# Designing a minibinder against the Klebsiella pneumoniae Lac repressor

A tryptophan on a loop is the landmark of this site on the Lac operon transcriptional repressor of Klebsiella pneumoniae. Every structure and binding verdict here comes from computation, not experiment.

Target sequence: MHSLNIARSTTVFGDWSAASGWQKTFELLHLQPRISAIVVANDQMALGVLSALAQLNRSGSRAVSVTGYDDTADSLYFQPPLTTVAQDFDLLGKRAVERLIALMAAPQLRIRELLPTRLIVRQSAWPVAAAEDRQQTLAQLKALVEKL

Starting binder, 93 residues: SDRDVAKIKSKSNPRLDALKKGVKTYLKKSGIKFHIEDFPHGLKVKVPNNTYLIIPLPGGELVVLSIDDDDLDLLDEDFLFDFDFDDFDFDDD

Computed backbone of the complex, before any changes:
């Protein structure tokens, strides 16, 4: 049973700050030095992750793909520019209230609605210029990020 | 899928703050008297005579449901551990 437990030890917890993303990157690489990708719960922690990876000189065959979530205004200007997921929280709030109001009129109604997210592809999780694998890589990244 | 993937998560979720801001904006526009509380998976919205849950799920899904006042005590930590979002099975077909 020991091999499956090792896979679970690769999850670490930050506090949404860039500083925690930075520190947790060193922890992850200590636990699992062959990590090829880090999926980060938000863009600010991903900033810290990118900074740590740059300090560790992880490039080329040793590069680590990084994805975030939120698509904050600054994420385009990260180094490299951050691949992330955009969700329209204003629209999400609007739809939530519209559905709440619908429940007031029809209390037996159960509401589950899909609002689209968008994978915003930049440079932090794109394999080096391998155009022939681009479609497969995008599908893998979208599926991975959508499970967060 | 075959990659060595790690995750950096957080026990707190400031993404709920962005959702709460949007919900507050549109509740105010609707003129509904409300109070909002966080819980680990979403927002609890109290209005006169009713309480609702707003639960953002992975993949951009949104669940909105009503709960009774008697069910409010069931939202403690033990209930949330037993609350399987897959058991919220809204048939697609």
């Amino acid at each position: 049973m020991h091999s499956l437990n090792i896979a679970r030890s690769t999850t670490v917890f930050g506090d949404w700050s860039a500083a925690s993303g930075w520190q947790k990157t060193f922890e992850l690489l200590h636990l699992q030095p062959r990590i090829s990708a880090i999926v980060v719960a938000n863009d600010q922690m991903a900033l810290g992750v990118l900074s740590a990876l740059a300090q560790l000189n992880r490039s080329g065959s040793r590069a680590v793909s990084v994805t975030g979530y939120d698509d904050t205004a600054d994420s385009l200007y990260f180094q490299p520019p951050l691949t992330t997921v955009a969700q329209d929280f204003d629209l999400l709030g609007k739809r939530a209230v519209e559905r709440l109001i619908a429940l007031m009129a029809a209390p037996q109604l159960r509401i589950r609605e899909l609002l689209p997210t968008r994978l915003i592809v930049r440079q932090s999780a794109w394999p080096v210029a391998a155009a022939e694998d681009r479609q497969q890589t995008l599908a893998q990244l979208k599926a991975l990020v959508e499970k967060l | 899928s075959d990659r060595d993937v790690a995750k950096i998560k957080s026990k707190s979720n400031p993404r709920l703050d962005a959702l709460k801001k949007g919900v507050k904006t549109y509740l105010k526009k609707s003129g509904i008297k409300f109070h909002i509380e966080d819980f680990p998976h979403g927002l609890k919205v109290k209005v006169p005579n009713n309480t609702y849950l707003i639960i953002p799920l992975p993949g951009g899904e949104l669940v909105v449901l009503s709960i009774d006042d008697d069910d409010l005590d069931l939202l403690d930590e033990d209930f949330l551990f037993d609350f399987d979002f897959d058991d919220f099975d809204f048939d697609d077909d």

The binder's first strand pairs with target strands and leads into a loop at target Trp16. Its first helix lies against the target helix running from Phe89 to Met104, and its fifth strand pairs with the target around Ile111 and Glu113. Each round mutates the baseline, the best binder so far.

## Round 1: Tyr26→His/Asp92→Tyr

Helical Tyr26 hydrogen-bonds to target Asp90 and touches Lys94 and Val97, while loop residue Asp92 has no stable partner. Computed binding goes up, making this the baseline. His26 retains Lys94 and Val97 but loses Asp90, and Tyr92 rests on target Arg112. Tail contacts with that arginine, including a salt bridge from binder Asp86, may explain the gain.

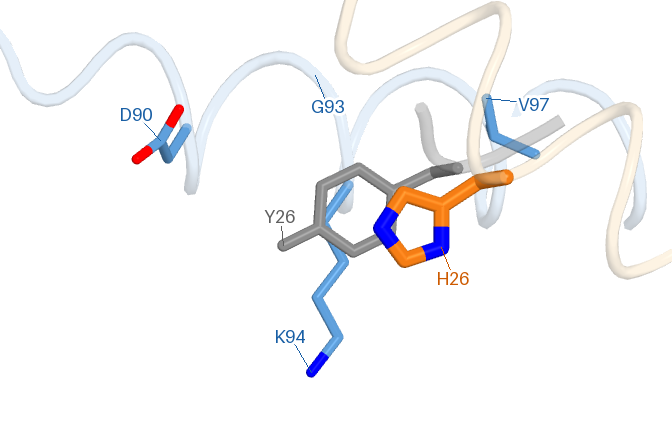
Tyr26→His by target Asp90, Gly93, Lys94 and Val97, with the old side chain gray, the new one orange and target residues blue. The close-ups each come from a single predicted structure, whose polar contacts are dashed; only those that persist from model to model count as bonds in the text.

## Round 2: Val5→Arg/Leu19→Thr

Val5, in the first strand, pairs its backbone with target Arg8 and Thr10, and helical Leu19 touches target Leu92. Computed binding goes down, so the baseline stands. The pose shifts and Arg5 has no lasting contact, though Thr19 still reaches Leu92. Disrupted strand pairing is a plausible cause.

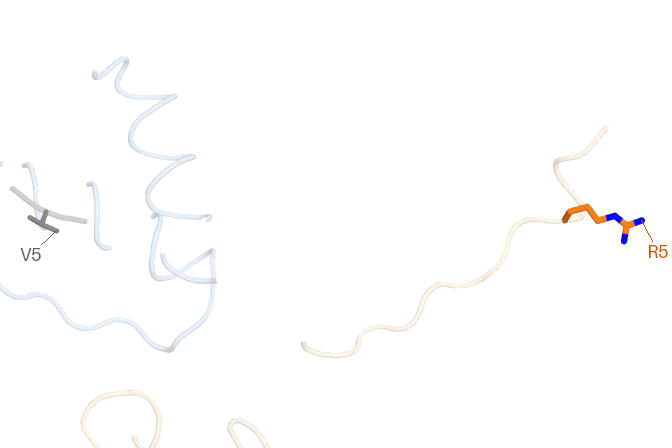
Val5→Arg, with the old binder overlaid on the new pose and no target residue near enough to draw.

## Round 3: Ala6→Glu/Ala18→Val

Ala6 sits against target Leu28 and Ile35 and pairs with Ala37 and Val39. Helical Ala18 touches target Phe89. Computed binding goes down sharply, and both mutations are dropped. Val18 keeps Phe89, but the binder moves, and Glu6 and its strand neighbors lose their hold. A carboxylate probably suits this hydrophobic spot poorly.

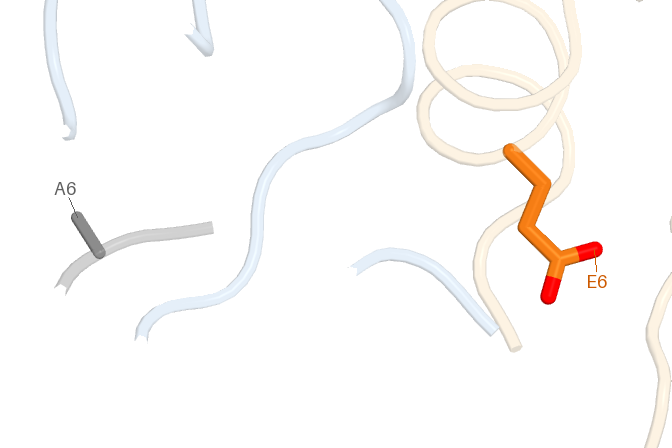
Ala6→Glu, with the old binder superimposed on the new pose and no target residue within drawing range.

## Round 4: Ile32→Arg/Pro58→Ile

Both positions lie in loops, where Ile32 contacts target Ile101 and Met104 and Pro58 grazes target Glu146. The pair is set aside because computed binding goes down. Arg32 keeps only Ile101, and Ile58 stays marginal. Putting a charge beside a nonpolar helix face may be the cost, even though binder Phe34 now reaches Met104.

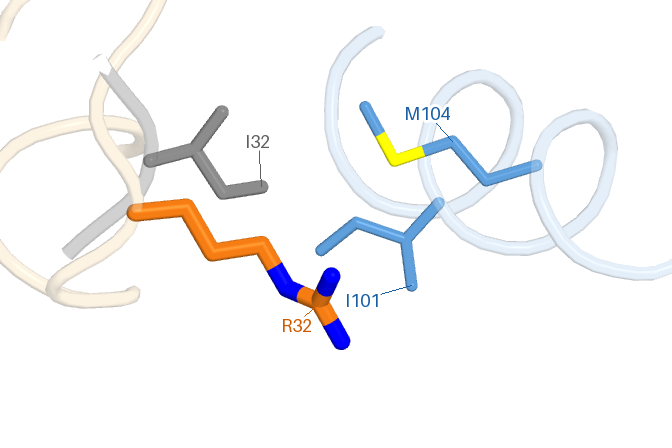
Ile32→Arg near target Ile101 and Met104, with the old binder overlaid on the new pose.

## Round 5: Lys7→Tyr/Tyr52→Phe/Ser66→Lys

All three are strand positions. Lys7 touches target Thr11 and Leu148, Tyr52 touches target Leu100 and Leu103, and Ser66 hydrogen-bonds to the backbone of target Pro107. Computed binding goes up, and all three join the baseline.

Tyr7 adds target Val39, Lys147 and a hydrogen bond to the Leu144 backbone. Phe52, lacking the hydroxyl, adds Met104. Lys66 bonds to the backbone of Leu103 and Ala106 and pairs with Leu109. Better nonpolar packing and extended pairing could both contribute.

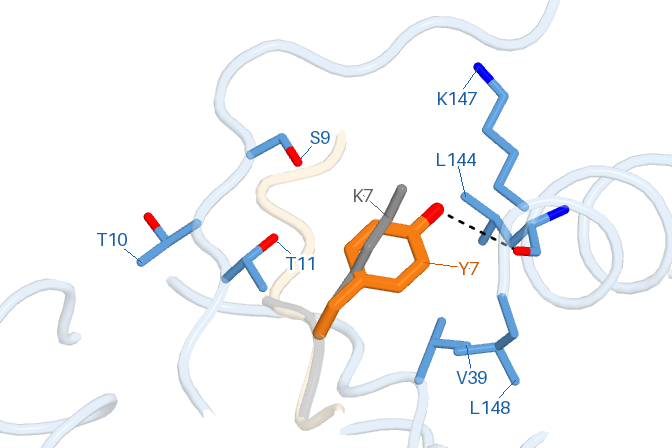
Lys7→Tyr among target Thr11, Val39, Leu144, Lys147 and Leu148.

## Round 6: Val5→Tyr/Tyr7→Trp/Arg15→Val

Val5 touches target Ile6 and Leu144, and Tyr7 bonds to the Leu144 backbone. Helical Arg15 forms a salt bridge with target Asp70, bonds to the Ala41 backbone and lies against Tyr69 and Phe89. Computed binding goes down steeply, leaving the baseline in place.

Tyr5 finds new neighbors, including target Trp126, but loses its backbone pairing. Trp7 loses the hydrogen bond, and Val15 retains only Phe89. Removing the arginine's polar network is a likely culprit, though the other losses may matter too.

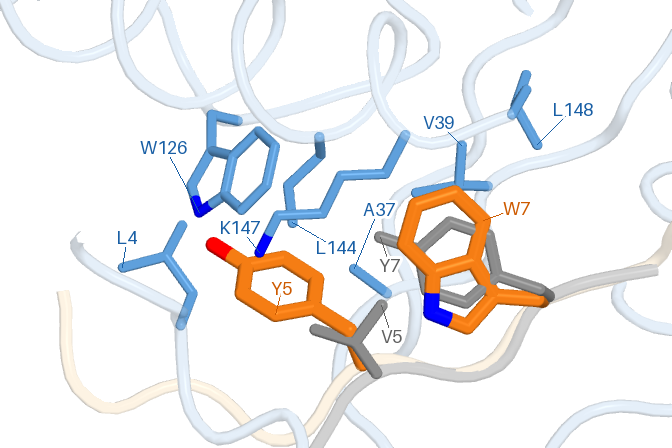
Val5→Tyr and Tyr7→Trp near target Leu4, Ala37, Val39, Trp126, Leu144 and Leu148.

## Round 7: Asp2→Trp/Ile8→Trp

In the first strand, Asp2 touches target Ala7, and Ile8 nestles among target Val12, Lys24, Leu28, Ile38 and Met45. Computed binding goes down by a wide margin, and neither is kept. Trp2 reaches target Ser65 and Leu141, and Trp8 adds Gly21, Thr25, Val40 and Val49, but binder Ala6 loses Leu28 and Ile35. The bulky rings may displace the strand, so more contacts need not mean a better fit.

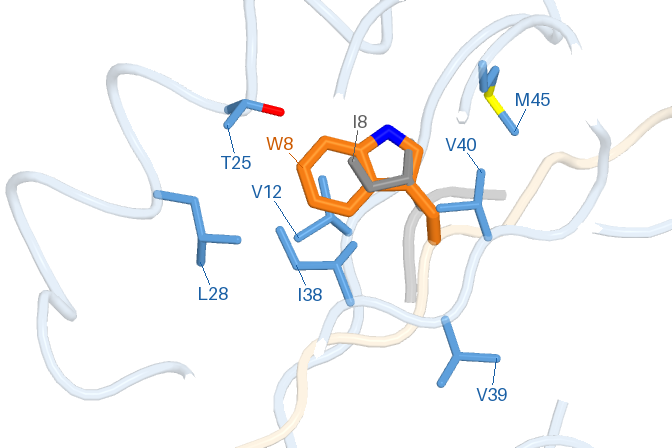
Ile8→Trp among target Val12, Thr25, Leu28, Ile38, Val40 and Met45.

## Round 8: Pro14→Arg

Pro14, at the start of the first helix, rests on target Trp16. With this single mutation computed binding goes up, giving a new baseline. Arg14 also lies on Trp16, and binder Ser10 regains a hydrogen bond to the target Gly14 backbone. Arginine can stack on aromatic rings, but relief from proline's rigid backbone might equally be responsible.

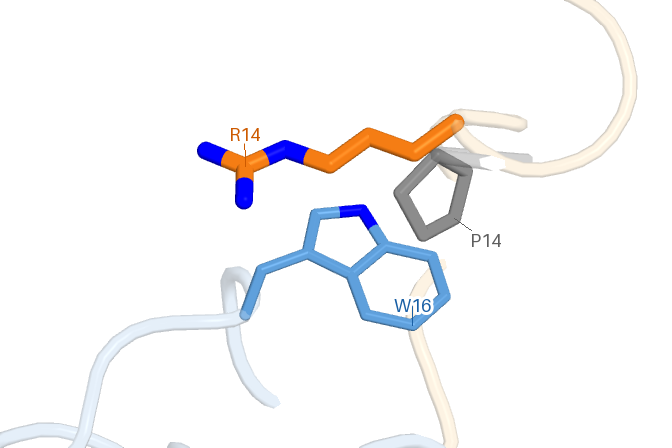
Pro14→Arg beside target Trp16.

## Round 9: Asp4→Asn

Asp4, in the first strand, touches target Ile35 and pairs with Ser36. Computed binding holds about level, so the baseline is unchanged. Asn4 adds hydrogen bonds to target Arg34 and Ala37, while binder Asp2, Arg3 and Val5 lose contacts. The gains and losses seem to cancel.

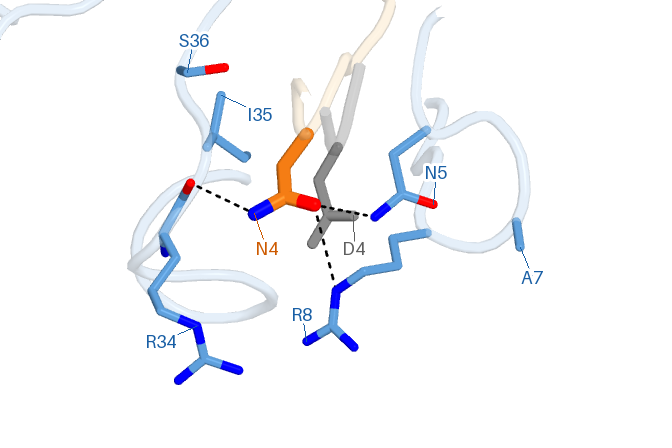
Asp4→Asn near target Arg34, Ile35 and Ser36.

## Round 10: Arg14→Asn/Phe88→Tyr

Arg14 lies on target Trp16, and Phe88, in the tail, has no settled target partner. Computed binding barely moves, and the pair is not adopted. Asn14 still touches Trp16, and Tyr88 remains unengaged. This suggests that the earlier gain at position 14 does not require a positive charge.

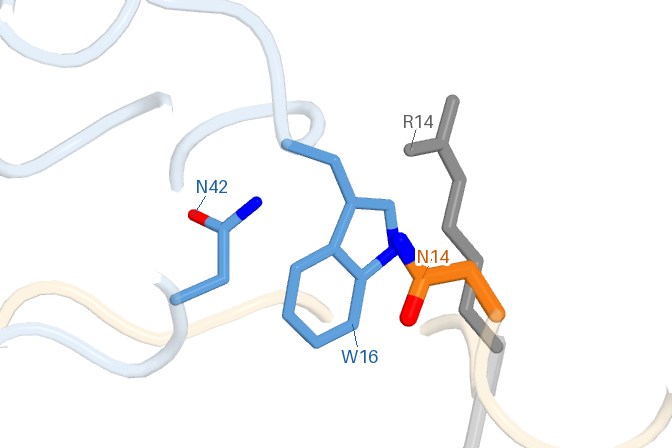
Arg14→Asn near target Trp16 and Asn42.

## Round 11: Ala6→Leu/Leu19→Pro/Phe85→His

Ala6 faces target Leu28 and Ile35, Leu19 touches target Leu92, and Phe85 in the tail has no regular contact. Computed binding stays about the same, as does the baseline. Leu6 adds target Thr10, Val12 and Ile38, while binder Ile8 loses Lys24 and Leu28. Pro19 switches to target Phe89, and His85 brushes Leu148. Position 6 apparently tolerates a larger nonpolar group, partly at its neighbor's expense.

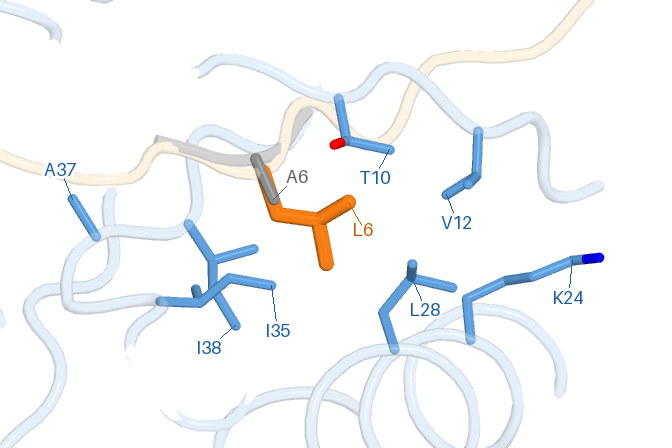
Ala6→Leu among target Thr10, Val12, Leu28, Ile35 and Ile38.

## Round 12: Val64→Phe

Val64, in the fifth strand, fits against target Ala96, Arg99, Leu100 and Leu103 and pairs with Ile111. Computed binding goes down, so valine stays. Phe64 gains side-chain contact with Ile111 but loses Leu100, and binder Ile54 comes away from Ala96. The ring is probably too large for close packing against this helix.

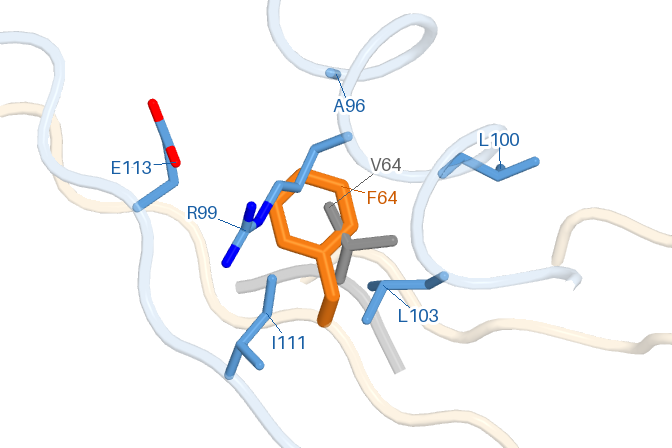
Val64→Phe among target Ala96, Arg99, Leu100, Leu103 and Ile111.

## Round 13: Ala6→Arg/Arg14→Ser

Ala6 contacts target Leu28 and Ile35, and Arg14 contacts target Trp16. Computed binding goes down heavily, and the baseline carries on. Both replacements keep those partners, and Arg6 adds target Thr10, but binder Arg3 loses its backbone pairing. Together with the glutamate and leucine results, this suggests that position 6 disfavors charge, although Ser14 may share the blame.

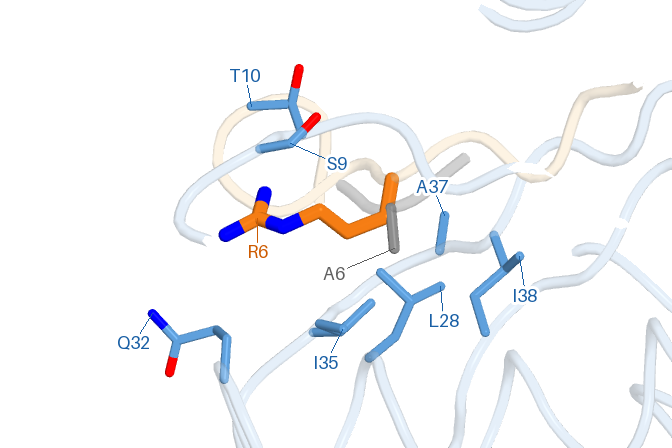
Ala6→Arg near target Thr10, Leu28, Gln32, Ile35 and Ile38.

## Round 14: Asp4→Asn/Leu19→Phe

Asp4 touches target Ile35 and pairs with Ser36, while Leu19 contacts only target Leu92. Computed binding goes up, and both enter the baseline. Asn4 again bonds to target Arg34 and Ala37, and Phe19 spreads across target Phe89, Leu92, Gly93 and Ala96. Since Asp4→Asn alone is neutral, Phe19 likely supplies the gain, filling space left by the small glycine and alanine.

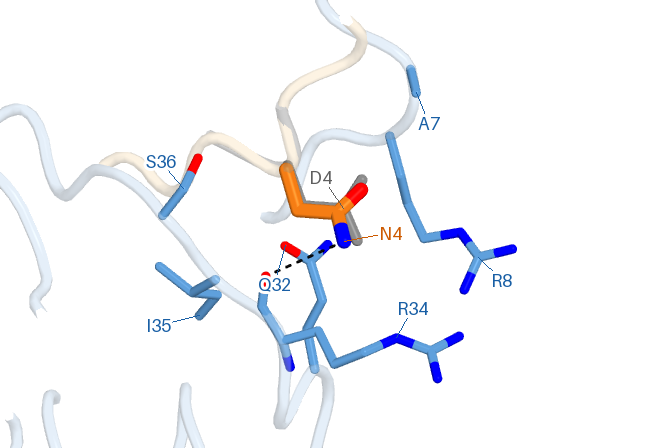
Asp4→Asn beside target Gln32, Arg34, Ile35 and Ser36.

## Round 15: Glu61→Asp/Val63→Glu/Asp91→Phe

In the fifth strand, Glu61 forms a salt bridge with target Arg112 and Val63 leans on the same arginine. Asp91, in the tail, has no consistent partner. Computed binding goes down, and the mutations are discarded.

Asp61 trades its salt bridge for target Leu114 and Leu115, Glu63 bridges to Arg110 and Arg112, and Phe91 reaches Tyr69 and Leu148. The first strand sheds some contacts, but the changes do not clearly explain the decline.

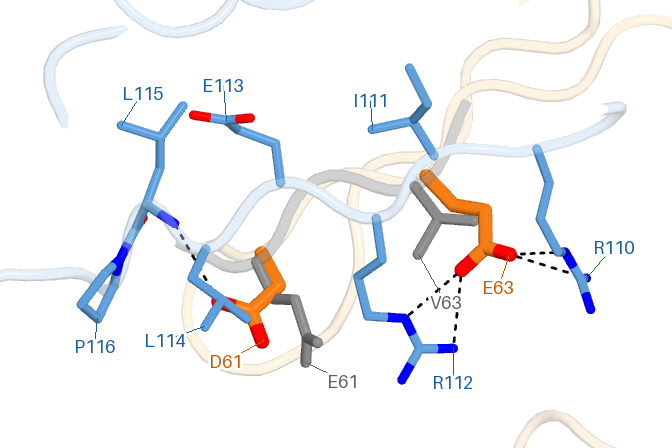
Glu61→Asp and Val63→Glu along the target stretch from Arg110 to Pro116.

## The final design

The best design is the round 14 baseline, carrying Asp4→Asn/Lys7→Tyr/Pro14→Arg/Leu19→Phe/Tyr26→His/Tyr52→Phe/Ser66→Lys/Asp92→Tyr. Its computed binding is far above the start's, and its interface is modelled with confidence.

Final sequence: SDRNVAYIKSKSNRRLDAFKKGVKTHLKKSGIKFHIEDFPHGLKVKVPNNTFLIIPLPGGELVVLKIDDDDLDLLDEDFLFDFDFDDFDFDYD

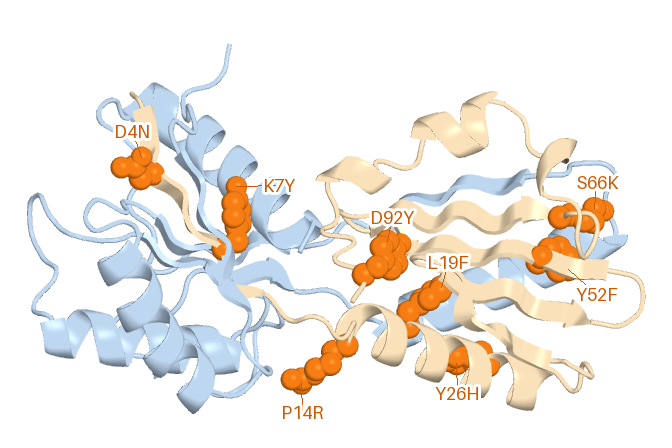
The whole final complex, with the target pale blue, the binder pale orange and side chains that differ from the start as orange spheres.

## What this target wants

The predictions favor backbone pairing along the binder's first and fifth strands. In the first, they favor valine at 5, an uncharged nonpolar residue at 6, tyrosine at 7 and isoleucine at 8. Arginine or asparagine at 14 suits target Trp16, and Arg15 supplies hydrogen bonds that valine cannot.

Against the target helix from Phe89 to Met104, they favor hydrophobic side chains sized to the space: phenylalanine at binder positions 19 and 52, isoleucine at 32 and valine at 64. Binder Glu61 pairs with target Arg112, and Lys66 bonds to backbone at the helix end.

The predictions disfavor phenylalanine at 64 and, less certainly because these come with other mutations, charge at 6 or 32, bulky residues at 5 and tryptophan at 8. Extra contacts and salt bridges do not by themselves raise computed binding, particularly when the first strand loosens in exchange.